Q: What surface does the binder cover on its target, CD5 antigen-like isoform X1 from Boreoeutheria? These are the starting sequences.

Target: MGAALGCVWFLMYFHLLFAEPPPKVRLVNGPHHCEGRVEVEQEGRWGTVCDDGWDMKDVAVVCRELGCGAAKHTPIAMLYPPVVDEALPVLIQVALCNGTEKTLAECDQVEPFDCGHDEDAGAVCEAVLPSTS

Binder, a 75-residue minibinder: SLAAEVRRRIESLMRQARLPEHKEYLRLLMMVLEKEVGRAAAGSDKGMARRRLRRKLRKLLKVLEGVREAIRAAQ

Predicted complex (target, then binder):
Amino acid sequence: MGAALGCVWFLMYFHLLFAEPPPKVRLVNGPHHCEGRVEVEQEGRWGTVCDDGWDMKDVAVVCRELGCGAAKHTPIAMLYPPVVDEALPVLIQVALCNGTEKTLAECDQVEPFDCGHDEDAGAVCEAVLPSTS
Amino acid sequence: SLAAEVRRRIESLMRQARLPEHKEYLRLLMMVLEKEVGRAAAGSDKGMARRRLRRKLRKLLKVLEGVREAIRAAQ
């Protein structure tokens, strides 16, 4: 009785320790989870990515990180209005992805750049729903 | 053109810079320039693409002024 319960508890605990962390990127205020304004999470805070140097290679990395297939477009970010609270920081001022990175956080970044939220990056992926990988 | 001026400025600073980190930063700025020019050439609304490109190029010139100051200070 006790040994069987200990084994189940250990297996559940082991799975929690090795679960994949949630993505540190999301697409917001679009028509679905694979299109929208790009936000990243750093140190428990969400913020935006500036669109200086933003192109299809950066979008490809975002789409792959989200499991949203290939990149489709680099949209004008003004199509996806910011959330009601405009207090979001700009967390990435310039991302310079080569297109092969597994996550946006692995791409080269450049600062300082002076960015406002009229310059937020957007992404459109080929999928409409993320797939698990 | 303004893009040609930005390119010449980056190339000039690249020749002046002595520190590897300054040279690498300028290489990254050249990549930003090339990505902006490429994005503008691909845009379907050519008027909007040209206005956006001009704004981004002016921002790059401002950044390059800061890089010039950093290079000069490092001697």

A: It covers a surface made mostly of loops. The target's D51, D52, D55, D58, D118 and E119 form an acidic region, beside a hydrophobic patch of L96, V110 and F113. The binder meets both with its second and third helices. All structures and effects on binding here come from computation, and none is measured. Each round is compared with the reference, meaning the best design so far, and every mutation is in the binder.

Q: What does L29Q, in helix 2, do?

A: It ranks far lower. L29 rests against the target's F113, and with glutamine the complex cannot be placed reliably. A polar amide is probably a poor partner for that aromatic ring.

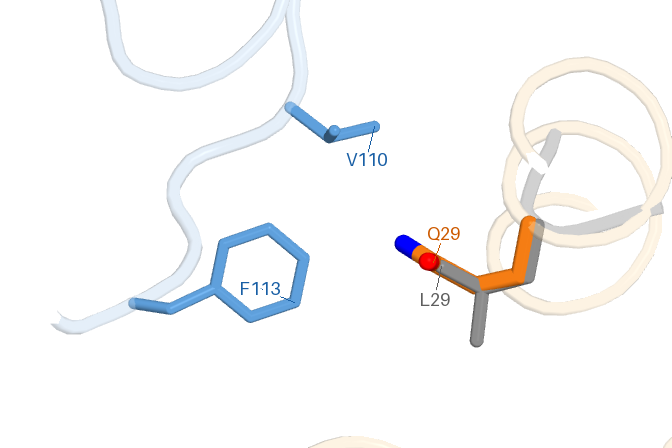
L29Q near the target's V110 and F113, with the old side chain in gray, the new one in orange and target residues in blue. In every panel, a dashed line is a polar contact in that particular model; the text goes by what most predictions agree on, which may be fewer bonds.

Q: And K59L, in helix 3?

A: Computed binding goes down sharply. K59 forms salt bridges with the target's D52 and E119, hydrogen-bonds to the D114 backbone and lies against D52 and F113. Leucine keeps only the hydrophobic character, which seems insufficient, as no dependable binding arrangement emerges.

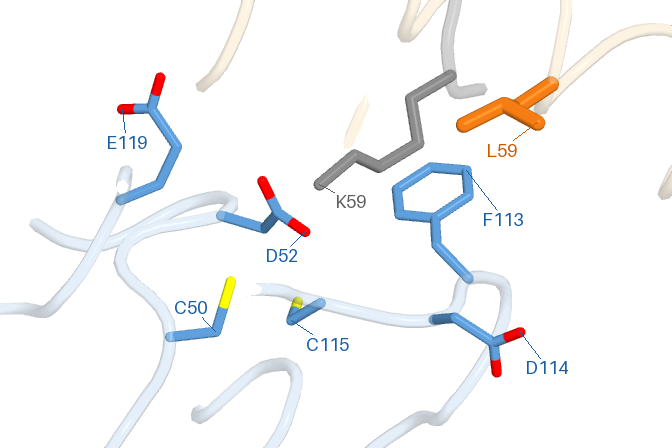
K59L with the target's D52, F113, D114 and E119.

Q: How does E36Q fare in helix 2?

A: It is a much poorer predicted binder. Removing a negative charge near the target's D52 looks helpful, but E36 also touches G53 and hydrogen-bonds to its backbone. Glutamine bonds to the D52 backbone instead, while the binder's R52 loses its backbone bond to D51 and gains contact with I76. This rearrangement may cost more than relieving the repulsion gains.

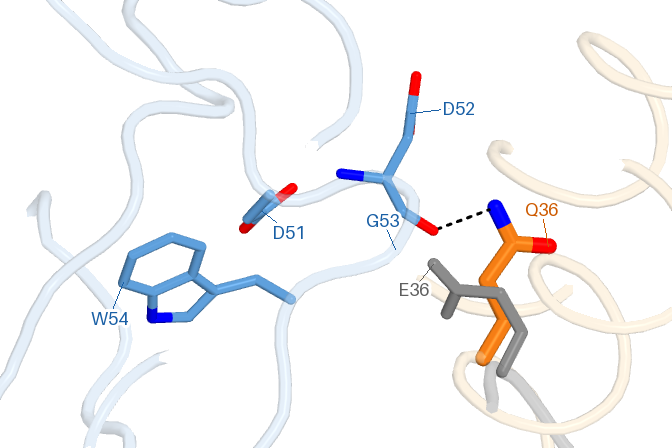
E36Q beside target residues D51 to W54.

Q: What about L60V, in helix 3?

A: It underperforms in silico. Both side chains touch the target's F113, and the binder's R55 even gains a salt bridge to E119, so the contacts don't explain the drop. Valine is shorter and less favorable in helices, which might matter.

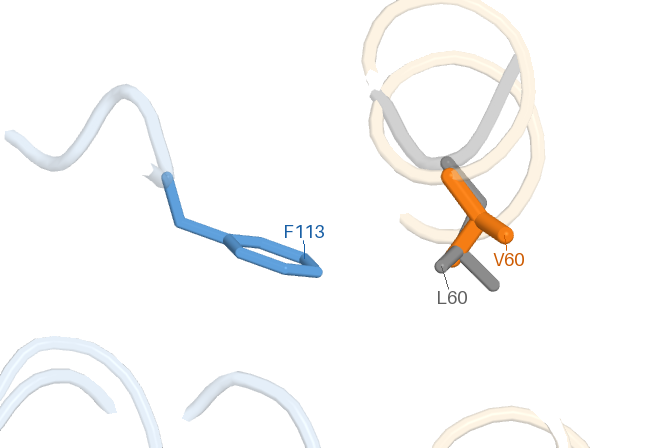
L60V and the target's F113.

Q: Back in helix 2, what happens with L28W?

A: The mutation is predicted to impair binding severely. L28 nestles against the target's L96, D108 and V110. Tryptophan leaves the docking uncertain, perhaps because its rigid double ring cannot fit there.

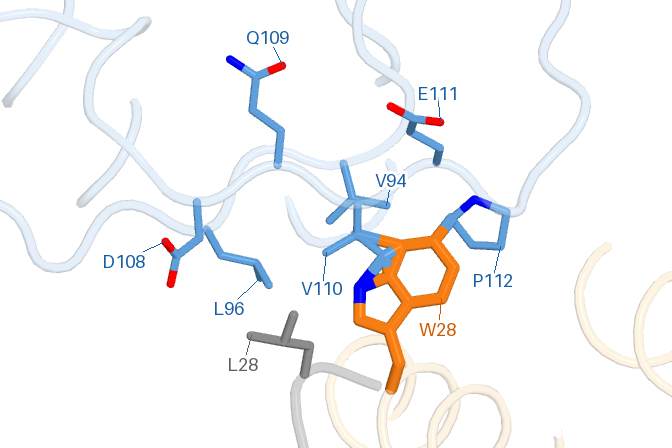
L28W among the target's L96, D108 and V110.

Q: And L28F?

A: This also ranks far below the reference. Leucine's fit against L96, D108 and V110 again gives way to an unresolved interface. Phenylalanine is hydrophobic too, so the trouble is more likely its shape.

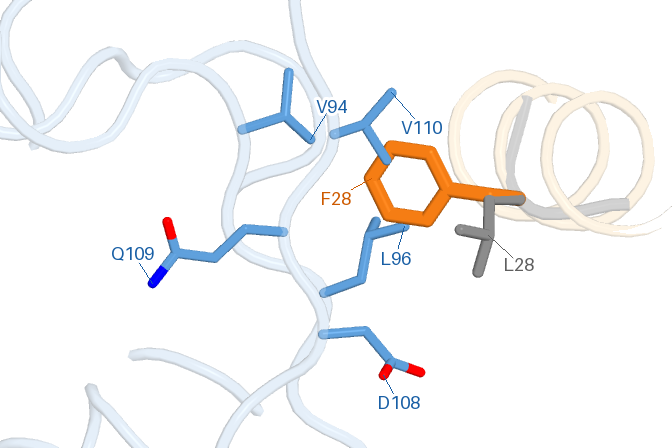
L28F laid onto the earlier design's pose, near the target's L96, D108 and V110.

Q: What comes of M31V, in the same helix?

A: Computed binding is essentially unchanged. M31 only grazes the target's L96, whereas valine sits against it, and the binder's R55 again pairs with E119. Neither brings a clear benefit, so the starting design remains the reference.

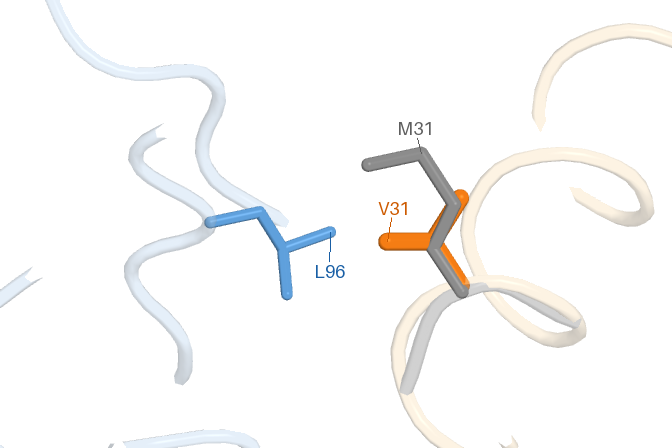
M31V next to the target's L96.

Q: How does K59G compare?

A: It underperforms badly in silico. Glycine gives up lysine's links to the target's D52, F113, D114 and E119, and it also tends to destabilize helices. The prediction settles on no clear complex.

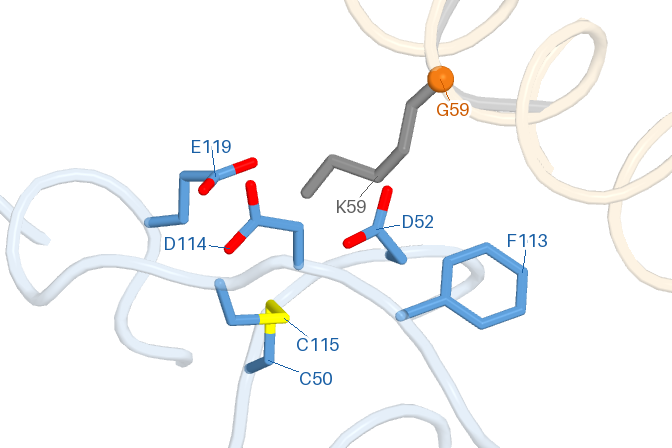
K59G superimposed on the earlier design's pose, with the target's D52, F113, D114 and E119.

Q: What about L28M?

A: It ranks about level with the reference and is not kept. Methionine retains the target's L96 and V110 but leaves D108. Elsewhere, the binder's K35 loses its bond to the C97 backbone and R55 reaches E119. A flexible chain apparently fits where rings do not.

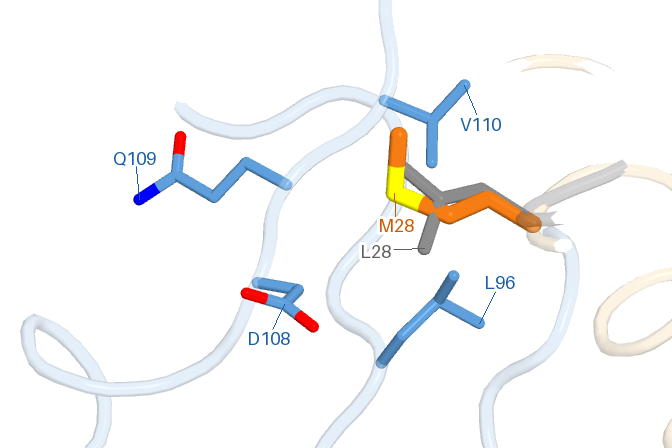
M28 replacing L28 beside the target's L96, D108 and V110.

Q: What does K59R do?

A: Computed binding falls steeply. Arginine preserves the salt bridges to the target's D52 and E119, the D114 backbone bond and the F113 contact, and it also touches C115. However, the binder's K35 loses its links to D58 and C97, and E36 no longer rests on G53. The larger group may shift the binder enough to disturb helix 2, so charge alone seems insufficient here.

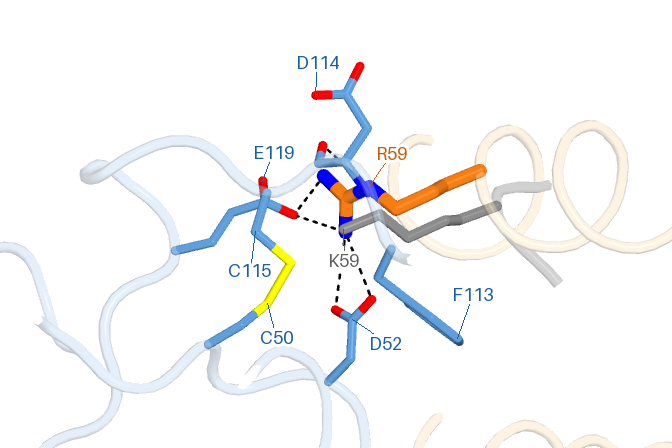
K59R with the target's D52, F113, D114, C115 and E119.

Q: And K35R, in helix 2?

A: It ranks higher and becomes the reference. K35 lies against the target's G53, D55 and L96, pairs with D55 and D58, and hydrogen-bonds to the C97 backbone. Arginine keeps all that and adds a bond to the G53 backbone, though it nears the positive K57. Its broad guanidinium group plausibly serves more partners at once. The binder's R55 also pairs with E119, but that appears in neutral and poorer variants too.

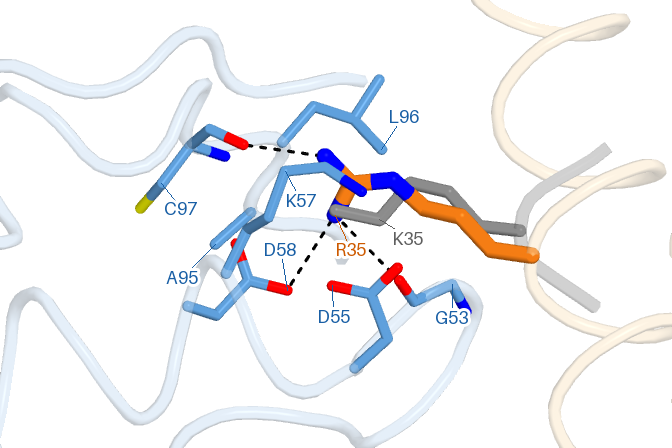
K35R among the target's G53, D55, K57, D58, L96 and C97.

Q: From that reference, what does R35P do?

A: It is a far poorer predicted binder. Proline cannot reproduce arginine's salt bridges or backbone bonds, and it may kink helix 2. The binder's position on the target becomes doubtful.

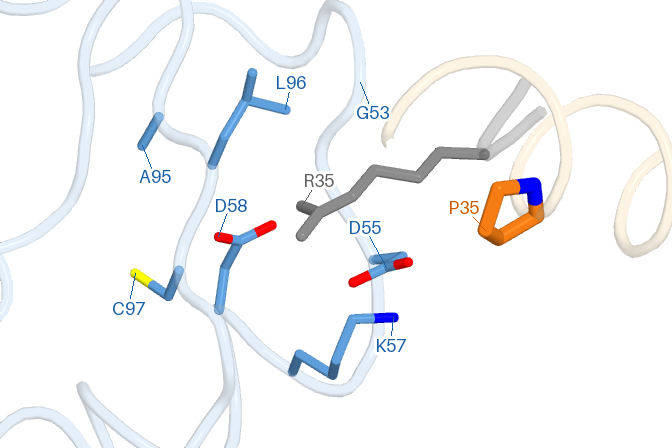
R35P overlaid on the earlier design's pose, near the target's G53, D55, D58 and C97.

Q: How about E5Y, in helix 1?

A: Computed binding goes down. Neither residue makes lasting contact with the target, so the interface offers no explanation. An effect on the binder's own fold is possible.

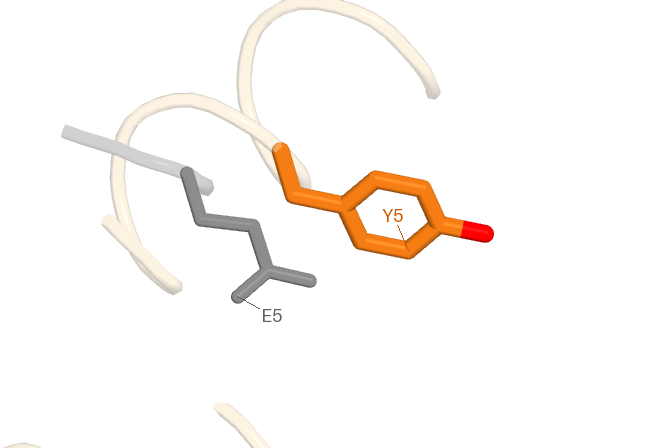
E5Y, with no target residue close enough to be drawn.

Q: What happens with L28K?

A: It is predicted to leave binding about the same, and leucine stays. In this reference, L28 touches the target's L96 and V110. Lysine's hydrocarbon stem does likewise, while its tip forms a salt bridge with D108. As with methionine, flexibility seems to be tolerated, but the added charge pair gives no net gain.

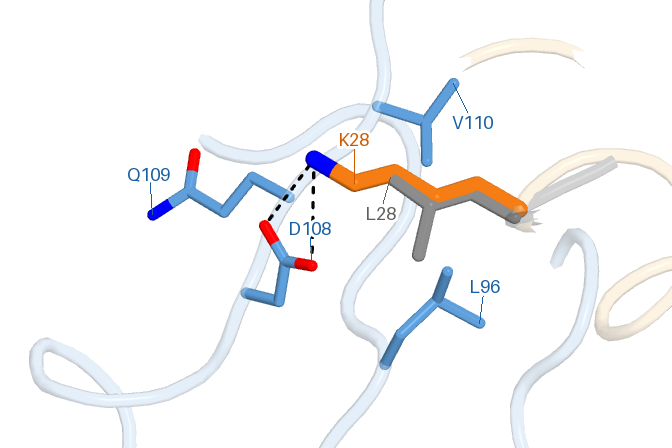
L28K near the target's L96, D108 and V110.

Q: And R39K, in helix 2?

A: It outperforms the reference in silico and is carried forward with R35. R39 hydrogen-bonds to the backbone of the target's W54. Lysine keeps that bond, adds one to the D51 backbone and settles against W54. Its compact tip probably fits this loop more closely.

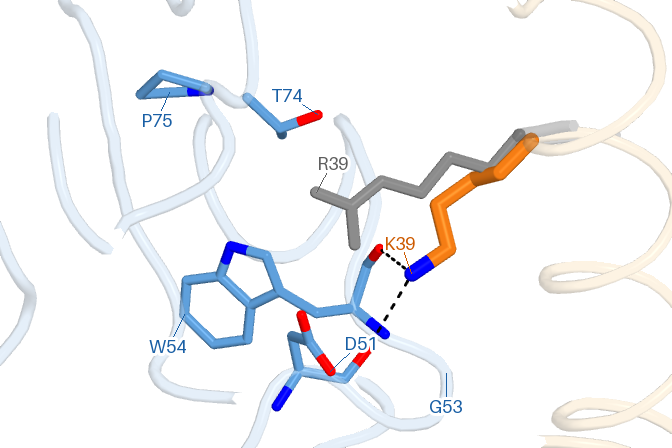
R39K beside the target's D51, G53 and W54.

Q: With K39 in place, how does R35F fare?

A: It ranks much lower, without a trustworthy model of the complex. Phenylalanine could in principle cover the target's L96, but it offers nothing to D55, D58 or the backbone groups that arginine engages.

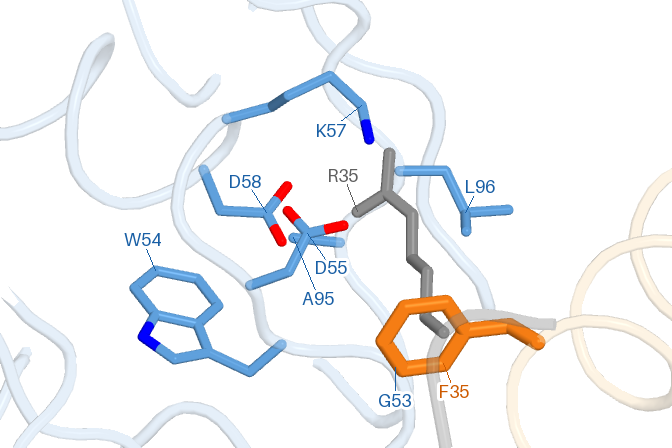
R35F with the target's G53, D55, D58 and L96.

Q: What about L29K?

A: This is predicted to impair binding heavily. Leucine's contact with the target's F113 gives way to an undetermined arrangement. Together with L29Q, it suggests that this spot needs a nonpolar side chain.

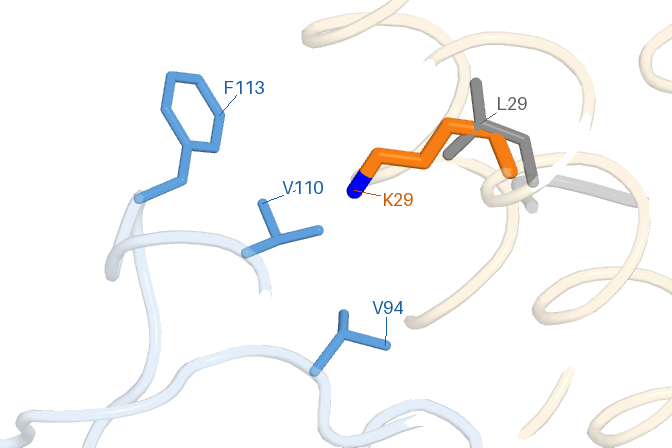
L29K near the target's V94, V110 and F113.

Q: What does the reversion R35K do?

A: Computed binding drops a long way. Lysine still touches the target's G53, D55 and L96 and pairs with D55, but the D58 salt bridge and the backbone bonds to G53 and C97 disappear. It makes fewer links than in the starting design, so its fit may depend on the neighboring residue 39.

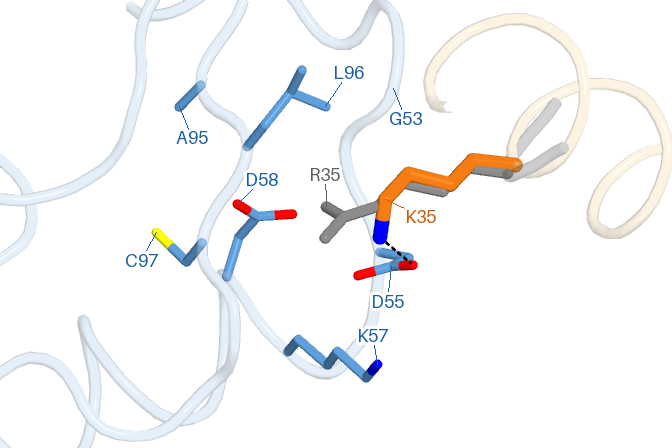
R35K among the target's G53, D55, D58, L96 and C97.

Q: And R35E?

A: It underperforms by a wide margin in silico, and no convincing complex forms. Glutamate puts a negative charge where arginine pairs with the target's D55 and D58, presumably turning attraction into repulsion.

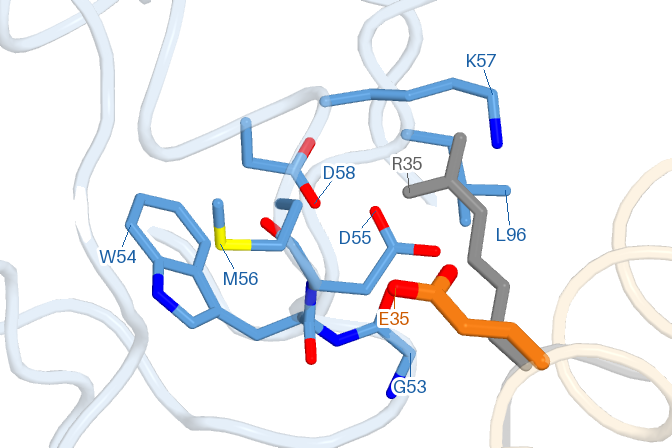
R35E placed on the earlier design's pose, near the target's G53, D55 and D58.

Q: Which design is best overall?

A: The one carrying K35R and R39K. It ranks far higher than the start, and its interface is predicted with confidence.

Final sequence: SLAAEVRRRIESLMRQARLPEHKEYLRLLMMVLEREVGKAAAGSDKGMARRRLRRKLRKLLKVLEGVREAIRAAQ

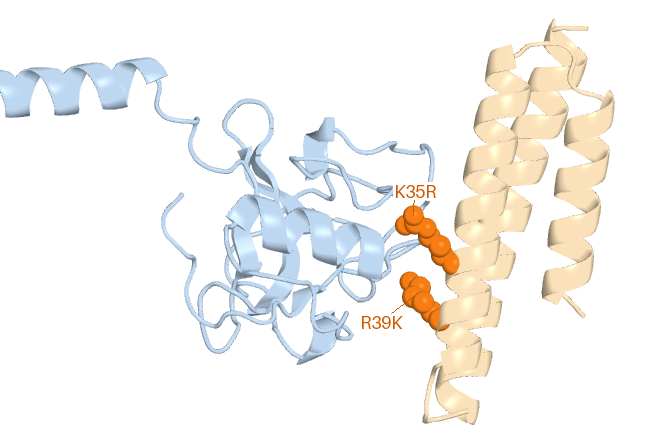
The whole final complex, with the target in pale blue, the binder in pale orange and the side chains changed by K35R and R39K as orange spheres.

Q: So what does this target want from a binder?

A: The predictions favor positive side chains facing the acidic region, each with a particular shape. Binder position 35 prefers arginine, which spans the target's D55, D58 and nearby backbone. Position 39 prefers lysine against the D51 to W54 loop, and position 59 prefers lysine between D52 and E119. Swapping lysine and arginine changes the ranking at each. The binder's R52, R55 and K56 add salt bridges, though none is varied here, and E36 does better than glutamine despite the nearby negative charge.

On the hydrophobic patch, the predictions favor leucine at binder positions 29 and 60, against the target's F113. Position 28 accepts leucine, methionine or lysine over L96 and V110, and position 31 takes methionine or valine. The binder's Y25, V32 and V63, also unvaried, complete the cover. The changes to avoid are aromatic rings at 28, polar groups at 29, valine at 60, loss of positive charge at 35 or 59, and tyrosine at 5, even though it lies away from the target.